Designing a nanobody against cgi121

The surface covered by this nanobody on its target, the EKC/KEOPS complex subunit cgi121 of Schizosaccharomyces pombe, consisted of several helices, their neighbouring loops and a short piece of strand. It offered hydrophobic side chains to pack against, backbone groups for hydrogen bonding, and several positive charges.

Target sequence: MILPLFPETQVHVFVYENVSNCAAIHEQLISQNPIYDYAFLDAATILYKKQVYSAIIRALEDRRDEQMKTKTIHSEVILSLSPKTEISSAFRQFSMTKKSKNIVVVKIDSKLTEEEEFERLDKLVEGNRVEFSDEELQKLIDFKVLKKNYKLDPSTLENPLASILSSIALRGYS

Starting nanobody sequence: QVQLVESGGGLVQAGGSLRLSCAASGRTFSDYTMAWFRRAPGKEREFVAAITWSGDSTFYTDSVKGRFTISRDHAKNTVSLQMNSLRPEDTAVYYCAAELYDFGTPSEYDYWGQGTRVTVSA

In silico complex, binder last:
């Protein structure tokens, strides 16, 4: 997929449910295995497609403007999901952990088609691919986690999208 | 802010043992994942071992499993690598590294020590 503001940047987003090998993936991440160069997100923290795309756009804008706070575009996506500027907090809240059950996987700057990238990723992830859609994401979200991460109160839970997107867009501009 | 200083390298005969130490300063490293990497002459730097910031998980490259043990010392604010049954192939400069983040991407290890040389003679 290509975002209009970034026509030279190919992005793919995959969703997996019932992942059995998050601990093994974590081991490969910690050892810097370059085959695992993706952003691995805990699906329990993601309710909307627009939430992920807004974080990707924010990360790409910060890269273009030489304002990135992390070393790679994939780590910048994880930071960009957070309403706060503290890097370690963002990773603790949004990253896949060894205990995660469902994941969202982001590839930025892909040189592959979506299907080719899926074929590579499917060798790494032991789980069931589902569509990247609001319908599938809604089945995987943990609303307790969502409320905590974005500090949502009962009045905003009826329309949390606007509050979440504002938090992503306005982080660091207060 | 975080400074990493390795010690404990040296010359040892094959089959011997060494204990490397990495002292972190500037603050406690309770929020850091700590790792050891090594670079043999003429080769790329490679991962050896890591211990997560939570302290509950350790990781090892296959060639050192069962011989090397990574640990942390709360009293000294240090991370150590106990290296047993050393082989000539373990000859390298060993680097301590630290990363502040919990993981969803390949680790970037923001801080590195200067390295300590380990030579294993036949």
């Amino acid at each position: 997929m290509i975002l209009p503001l970034f026509p030279e940047t190919q992005v793919h987003v995959f969703v997996y449910e019932n992942v059995s090998n998050c601990a093994a993936i974590h081991e490969q991440l910690i050892s810097q295995n370059p085959i695992y160069d993706y952003a691995f997100l805990d699906a329990a923290t993601i309710l909307y497609k627009k939430q992920v795309y807004s974080a990707i756009i924010r990360a790409l804008e910060d890269r273009r403007d030489e304002q990135m706070k992390t070393k790679t575009i994939h780590s910048e996506v994880i930071l960009s999901l957070s309403p706060k500027t503290e890097i370690s907090s963002a990773f603790r809240q949004f990253s896949m952990t060894k205990k995660s059950k469902n994941i969202v996987v982001v590839k930025i700057d892909s040189k592959l088609t979506e299907e080719e990238e899926f074929e590579r990723l499917d060798k790494l992830v032991e789980g069931n691919r589902v569509e990247f859609s609001d319908e599938e994401l809604q089945k995987l979200i943990d609303f307790k986690v969502l409320k905590k991460n974005y500090k949502l109160d009962p009045s905003t839970l009826e329309n949390p999208l606007a509050s979440i997107l504002s938090s992503i867009a306005l982080r660091g501009y207060s | 802010q975080v400074q990493l200083v390795e010690s404990g390298g040296g010359l040892v005969q094959a089959g011997g043992s060494l204990r490397l130490s990495c002292a972190a300063s500037g603050r406690t490293f309770s929020d850091y994942t700590m790792a050891w990497f090594r670079r043999a002459p003429g080769k790329e730097r490679e991962f050896v071992a890591a211990i997560t910031w939570s302290g509950d998980s350790t990781f090892y490259t296959d060639s050192v499993k069962g011989r090397f043990t990574i640990s942390r010392d709360h009293a000294k604010n240090t991370v150590s690598l106990q290296m047993n049954s050393l082989r000539p192939e373990d000859t390298a400069v060993y680097y301590c590294a630290a990363e502040l983040y919990d993981f969803g991407t390949p680790s970037e290890y923001d801080y590195w020590g200067q390295g300590t040389r380990v030579t294993v003679s036949a």

All structures and changes in binding described here came from computation, with none measured experimentally. Residues are numbered sequentially along each chain, without an antibody numbering scheme.

In the starting model, the binder's third complementarity-determining region (CDR3) supplied most of the interface. Its G104 and S107 formed backbone-to-backbone hydrogen bonds with target F40 and L29, respectively. Several binder side chains gathered around target I30, while binder D31 and D110 made salt bridges with target R92 and K71.

1. The first variant combined D56G in CDR2 with L100S in CDR3, and it was predicted to impair binding severely. Binder D56 had made no stable contact, and L100 had only grazed target S88, yet the variant could not be placed reliably on the target. Those sparse contacts did not explain the loss, and the starting design was kept.

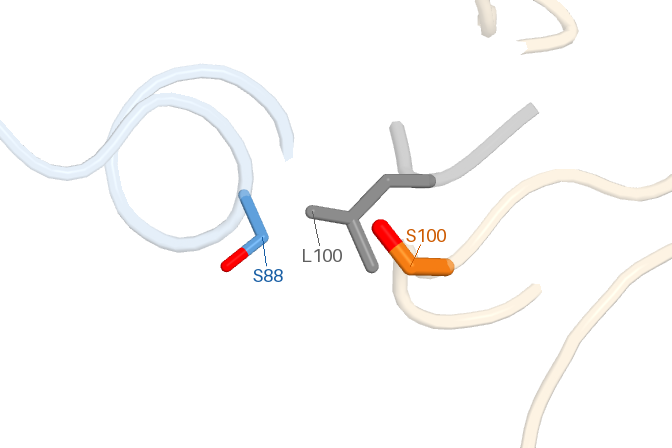
Binder substitution L100S near target S88, with the old side chain in gray, the new one in orange and the target in blue. Here and below, any dashes link polar atoms that lie close in one sampled model; the text goes by what most predictions agree on, which may be fewer bonds.

2. A binder with L100S and S107G was a far weaker predicted hit than the starting design. In CDR3, S107 had rested against target I30 and used its backbone to hydrogen-bond with target L29 and Q32. No dependable bound arrangement emerged for the variant. Glycine can make the same backbone bonds, but its flexibility may have loosened the loop, an effect that could not be separated from that of L100S.

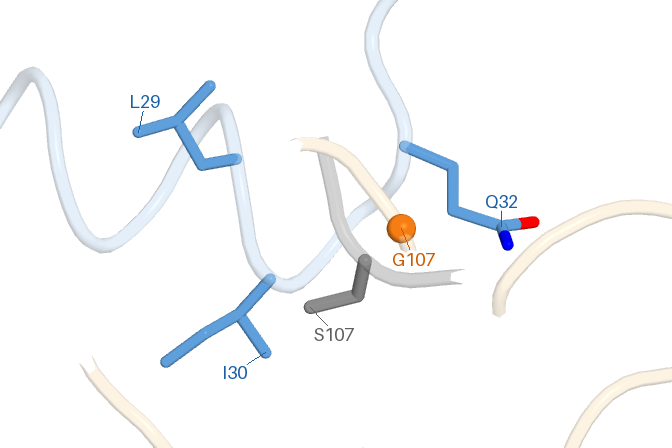
Binder substitution S107G, shown with target L29, I30 and Q32.

3. The S57D, L100S and S107T variant was predicted to bind far worse than the starting design. Binder S57 in CDR2 had hydrogen-bonded to target K98, so aspartate might have seemed a natural partner for that lysine, while threonine preserved the hydroxyl at binder position 107. The modelled complex was too uncertain to show whether either fitted, and the variant was dropped.

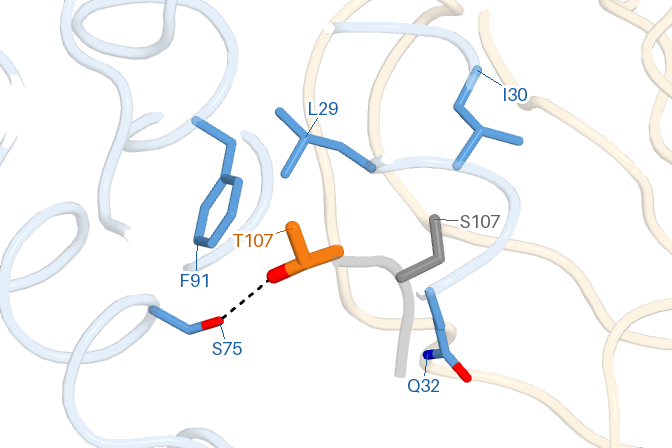
Binder substitution S107T, shown with target L29, I30, Q32, S75 and F91.

4. With F59W and L100S in place, the binder was expected to fall far short of the starting design. In CDR2, F59 had lain against the target helix bearing H26, E27 and I30. The larger tryptophan may have crowded that helix, although there was no trustworthy complex to confirm this. Every variant up to here had included L100S, but none had tested it alone.

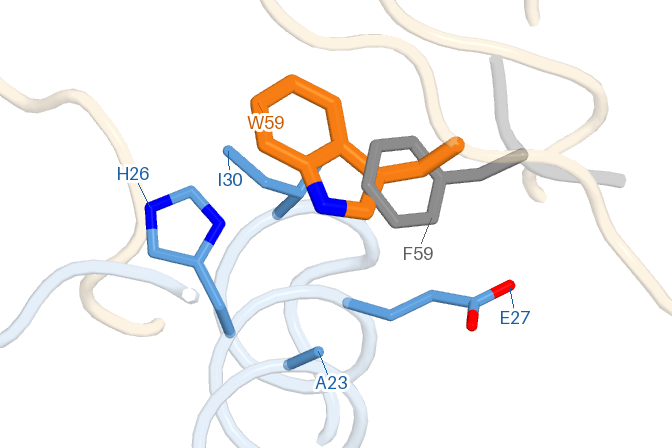
Binder substitution F59W, shown with target A23, H26, E27 and I30.

5. Modelled together, L100S and P106L appeared to enhance binding over the starting design. Binder S100 only brushed target S88, as leucine had. Further along CDR3, L106 kept proline's contacts with target L29, Y36 and D37 and also reached Q32. Binder F103 gained packing against target T97, and binder T105 against target I78. A longer hydrophobic side chain and a freer backbone may have helped the loop settle. This became the best design so far, showing that L100S could be tolerated.

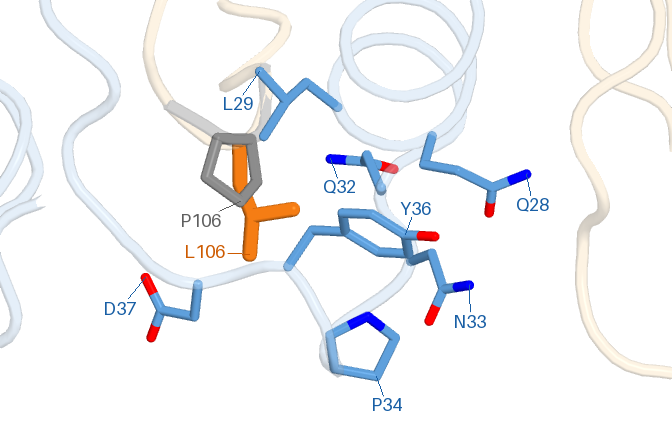
Binder substitution P106L, with target residues including L29, Q32, Y36 and D37.

6. A binder carrying F103M, L106P and S107V was a much weaker computed hit than the best design so far. Binder F103 had packed against target H26, M96 and T97, and methionine removed its aromatic ring. Valine removed the hydroxyl of binder S107, beside target L29 and I30. Either loss could have mattered, as could the returning proline, but the variant had no convincing position on the target and was set aside.

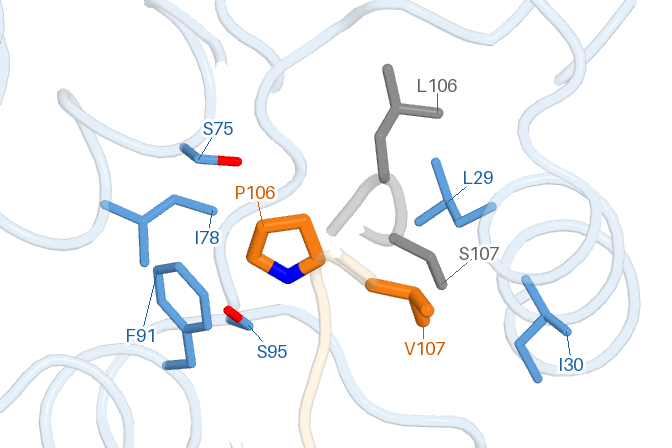
L106P and S107V on superimposed binders, with target residues including L29, I30, S75 and F91.

7. The S54E and L106P variant was predicted to bind worse than the best design so far. In CDR2, S54 had lacked a stable partner, whereas E54 formed a salt bridge with target K98. However, binder S57 lost its packing against that lysine, and proline at binder position 106 no longer reached target Q32. The new charge pair apparently did not make up for the lost packing, and neither substitution was kept.

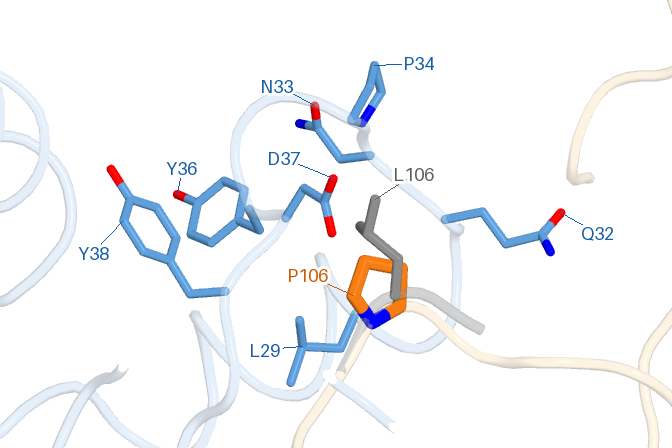
Binder substitution L106P, with target residues including L29, Q32, Y36 and D37.

8. With G104S and L106P in place, the binder was predicted to underperform the best design so far by a wide margin. Binder G104 had paired its backbone with that of F40 in the target strand, and the variant yielded no reliable complex. Glycine permits close approaches and backbone angles that other residues resist, so even serine may have been too large. The loss exceeded that in variant 7, which shared L106P, although G104S was not isolated.

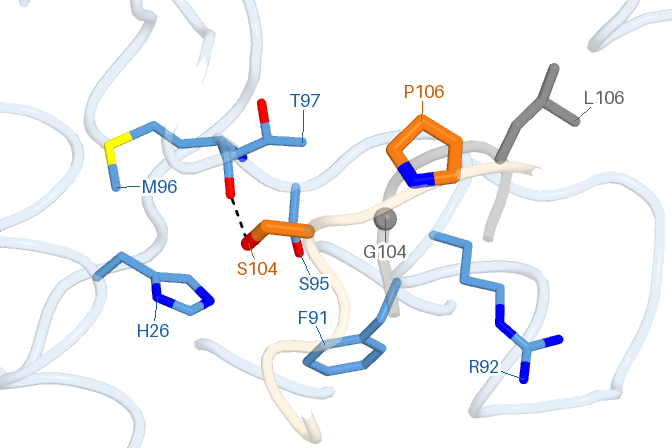
G104S and L106P on superimposed binders, with target residues including H26, F91, S95 and M96.

9. The next model carried G55D and E108Q, and it predicted stronger binding than for the best design so far. In CDR2, G55 had made no lasting contact, whereas D55 formed a salt bridge with target K98. In CDR3, Q108 packed against target K71 and T72 as glutamate had, suggesting that this packing needed no negative charge. Binder S57 and F103 lost packing against target K98 and T97, respectively. The salt bridge plausibly helped, though neither substitution was tested alone. Both were carried forward.

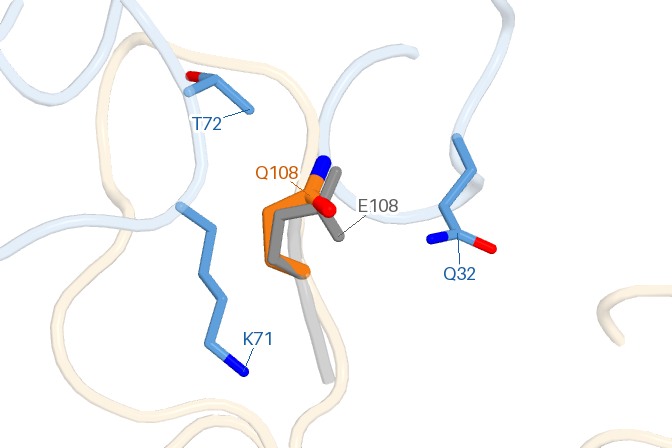
Binder substitution E108Q, shown with target Q32, K71 and T72.

10. A binder with F59S, G104I, L106Q, Q108L and Y109W was a far weaker predicted hit than the best design so far. Polar residues replaced binder F59, which had covered target E27 and I30, and binder L106, which had lain against target L29 and Y36. Isoleucine added bulk beside target F40, and tryptophan replaced a tyrosine that had hydrogen-bonded to the backbone of target I30. With so many changes and no credible complex, the cause remained open, and all were discarded.

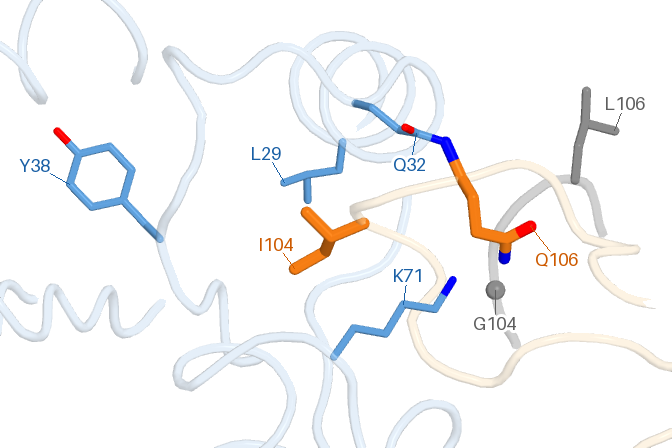
L106Q and G104I on superimposed binders, shown with target L29, Q32, Y38 and K71.

11. The D55G, L106P and Q108D variant was computed to bind much worse than the best design so far. It gave up the aspartate paired with target K98 and the leucine reaching target Q32, and it shortened the side chain lying against target K71 and T72. These changes may have added up, although the binder's placement was too doubtful to tell. Variant 9 was retained.

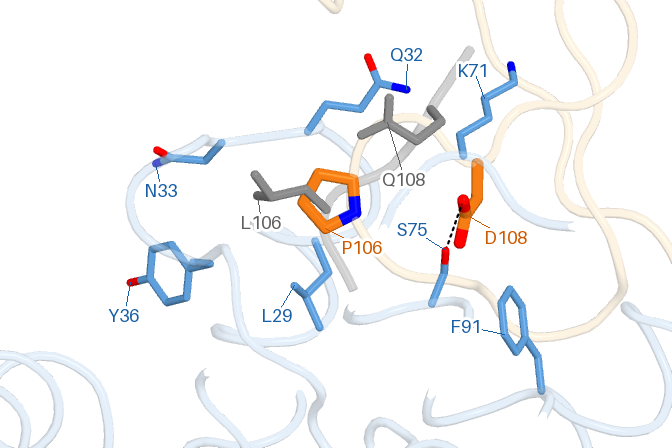
Binder substitutions L106P and Q108D, with target residues including L29, Q32, Y36 and K71.

12. With D31W, L106H, S107V and Y109Q in place, the binder was expected to trail the best design so far badly. Tryptophan in CDR1 could not reproduce the salt bridge from binder D31 to target R92. The other substitutions all altered CDR3 residues that had gripped the target around L29, I30 and Q32. Disturbing them together may explain why no well-defined complex emerged, and none was kept.

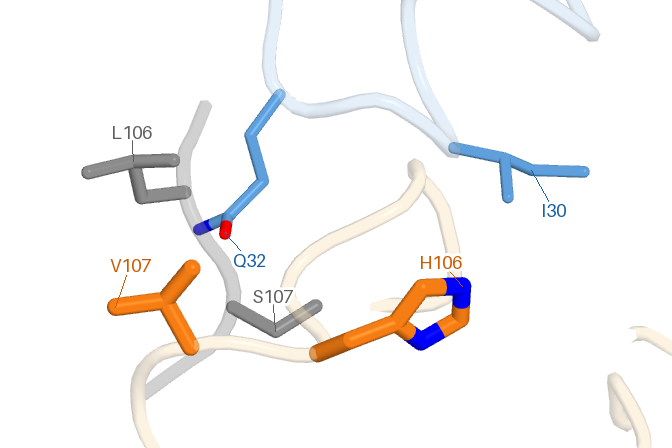
L106H and S107V on superimposed binders, shown with target I30 and Q32.

13. Modelled as a group, S30E, D31E, E99A, L106P and S107T appeared to enhance binding over the best design so far. Binder E30, E31 and A99 made no stable contacts, so the salt bridge to target R92 was gone. Binder P106 lost touch with target Q32, while binder T107 kept the hydrogen bonds to target L29 and Q32 but no longer packed against I30. Binder D102 now packed there, although binder F103, T105 and Q108 each lost a contact. These contacts did not readily explain the improvement, which might have reflected a better-shaped CDR3. The whole group was carried forward.

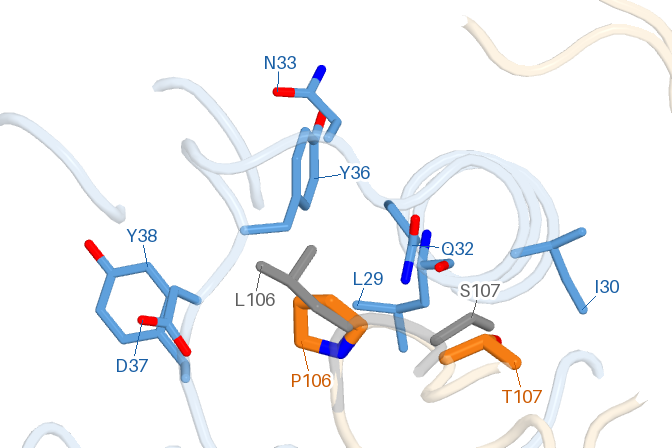
Binder substitutions L106P and S107T, with target residues including L29, I30, Q32 and Y36.

14. A binder with E30S, W53Y and F103W was a stronger predicted hit than the best design so far. Binder position 30 still had no stable partner, and Y53 in CDR2 only grazed target R92, against which tryptophan had packed. Binder W103 kept phenylalanine's packing against target H26 and T97, extended it to M96 and K98, and hydrogen-bonded to H26. Binder S57 lost its hydrogen bond to target K98. The larger ring of W103, with its NH donor, seemed the likeliest source of the gain, though it was not tested alone. All three substitutions were kept.

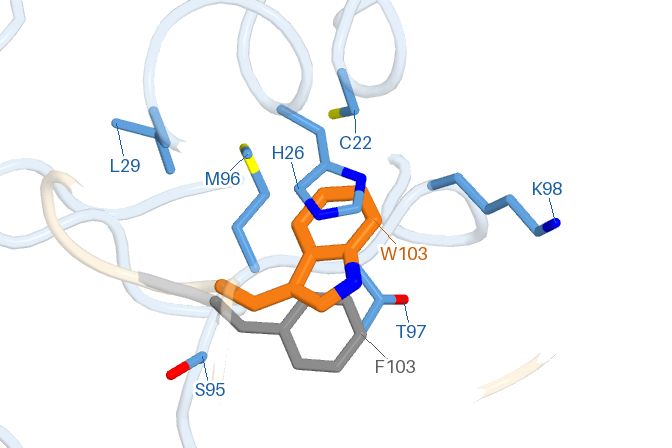
Binder substitution F103W, with target residues including H26, M96, T97 and K98.

Variant 14 was the best design overall, with a confidently modelled interface and far better predicted binding than the start. It carried D31E, W53Y, G55D, E99A, L100S, F103W, S107T and E108Q.

Final nanobody sequence: QVQLVESGGGLVQAGGSLRLSCAASGRTFSEYTMAWFRRAPGKEREFVAAITYSDDSTFYTDSVKGRFTISRDHAKNTVSLQMNSLRPEDTAVYYCAAASYDWGTPTQYDYWGQGTRVTVSA

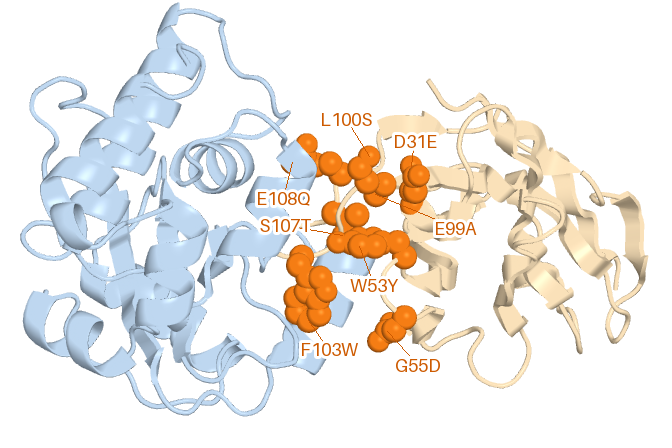
The whole final complex, with the target in pale blue, the binder in pale orange and side chains that differ from the start as orange spheres.

The predictions favored a binder whose CDR3 combined backbone hydrogen bonds with aromatic packing. This meant glycine at binder position 104 against target F40, and serine or threonine at binder position 107 beside target L29 and Q32. Leucine or proline at binder position 106 covered target L29, Y36 and D37, with proline's success depending on the accompanying substitutions. Among the binder's aromatics, W103 lay against target H26 and M96 to K98, Y101 against target I87 and F91, and F47, F59 and Y109 around target I30.

The favored design also paired binder D55 and D110 with target K98 and K71, respectively, while neutral glutamine served at binder position 108 and the salt bridge to target R92 appeared dispensable. The predictions argued against binders with a side chain at 104, glycine or valine at 107, glutamine or histidine at 106, or replacements for F59 and Y109. Those cautions remained tentative, because each such substitution came with others.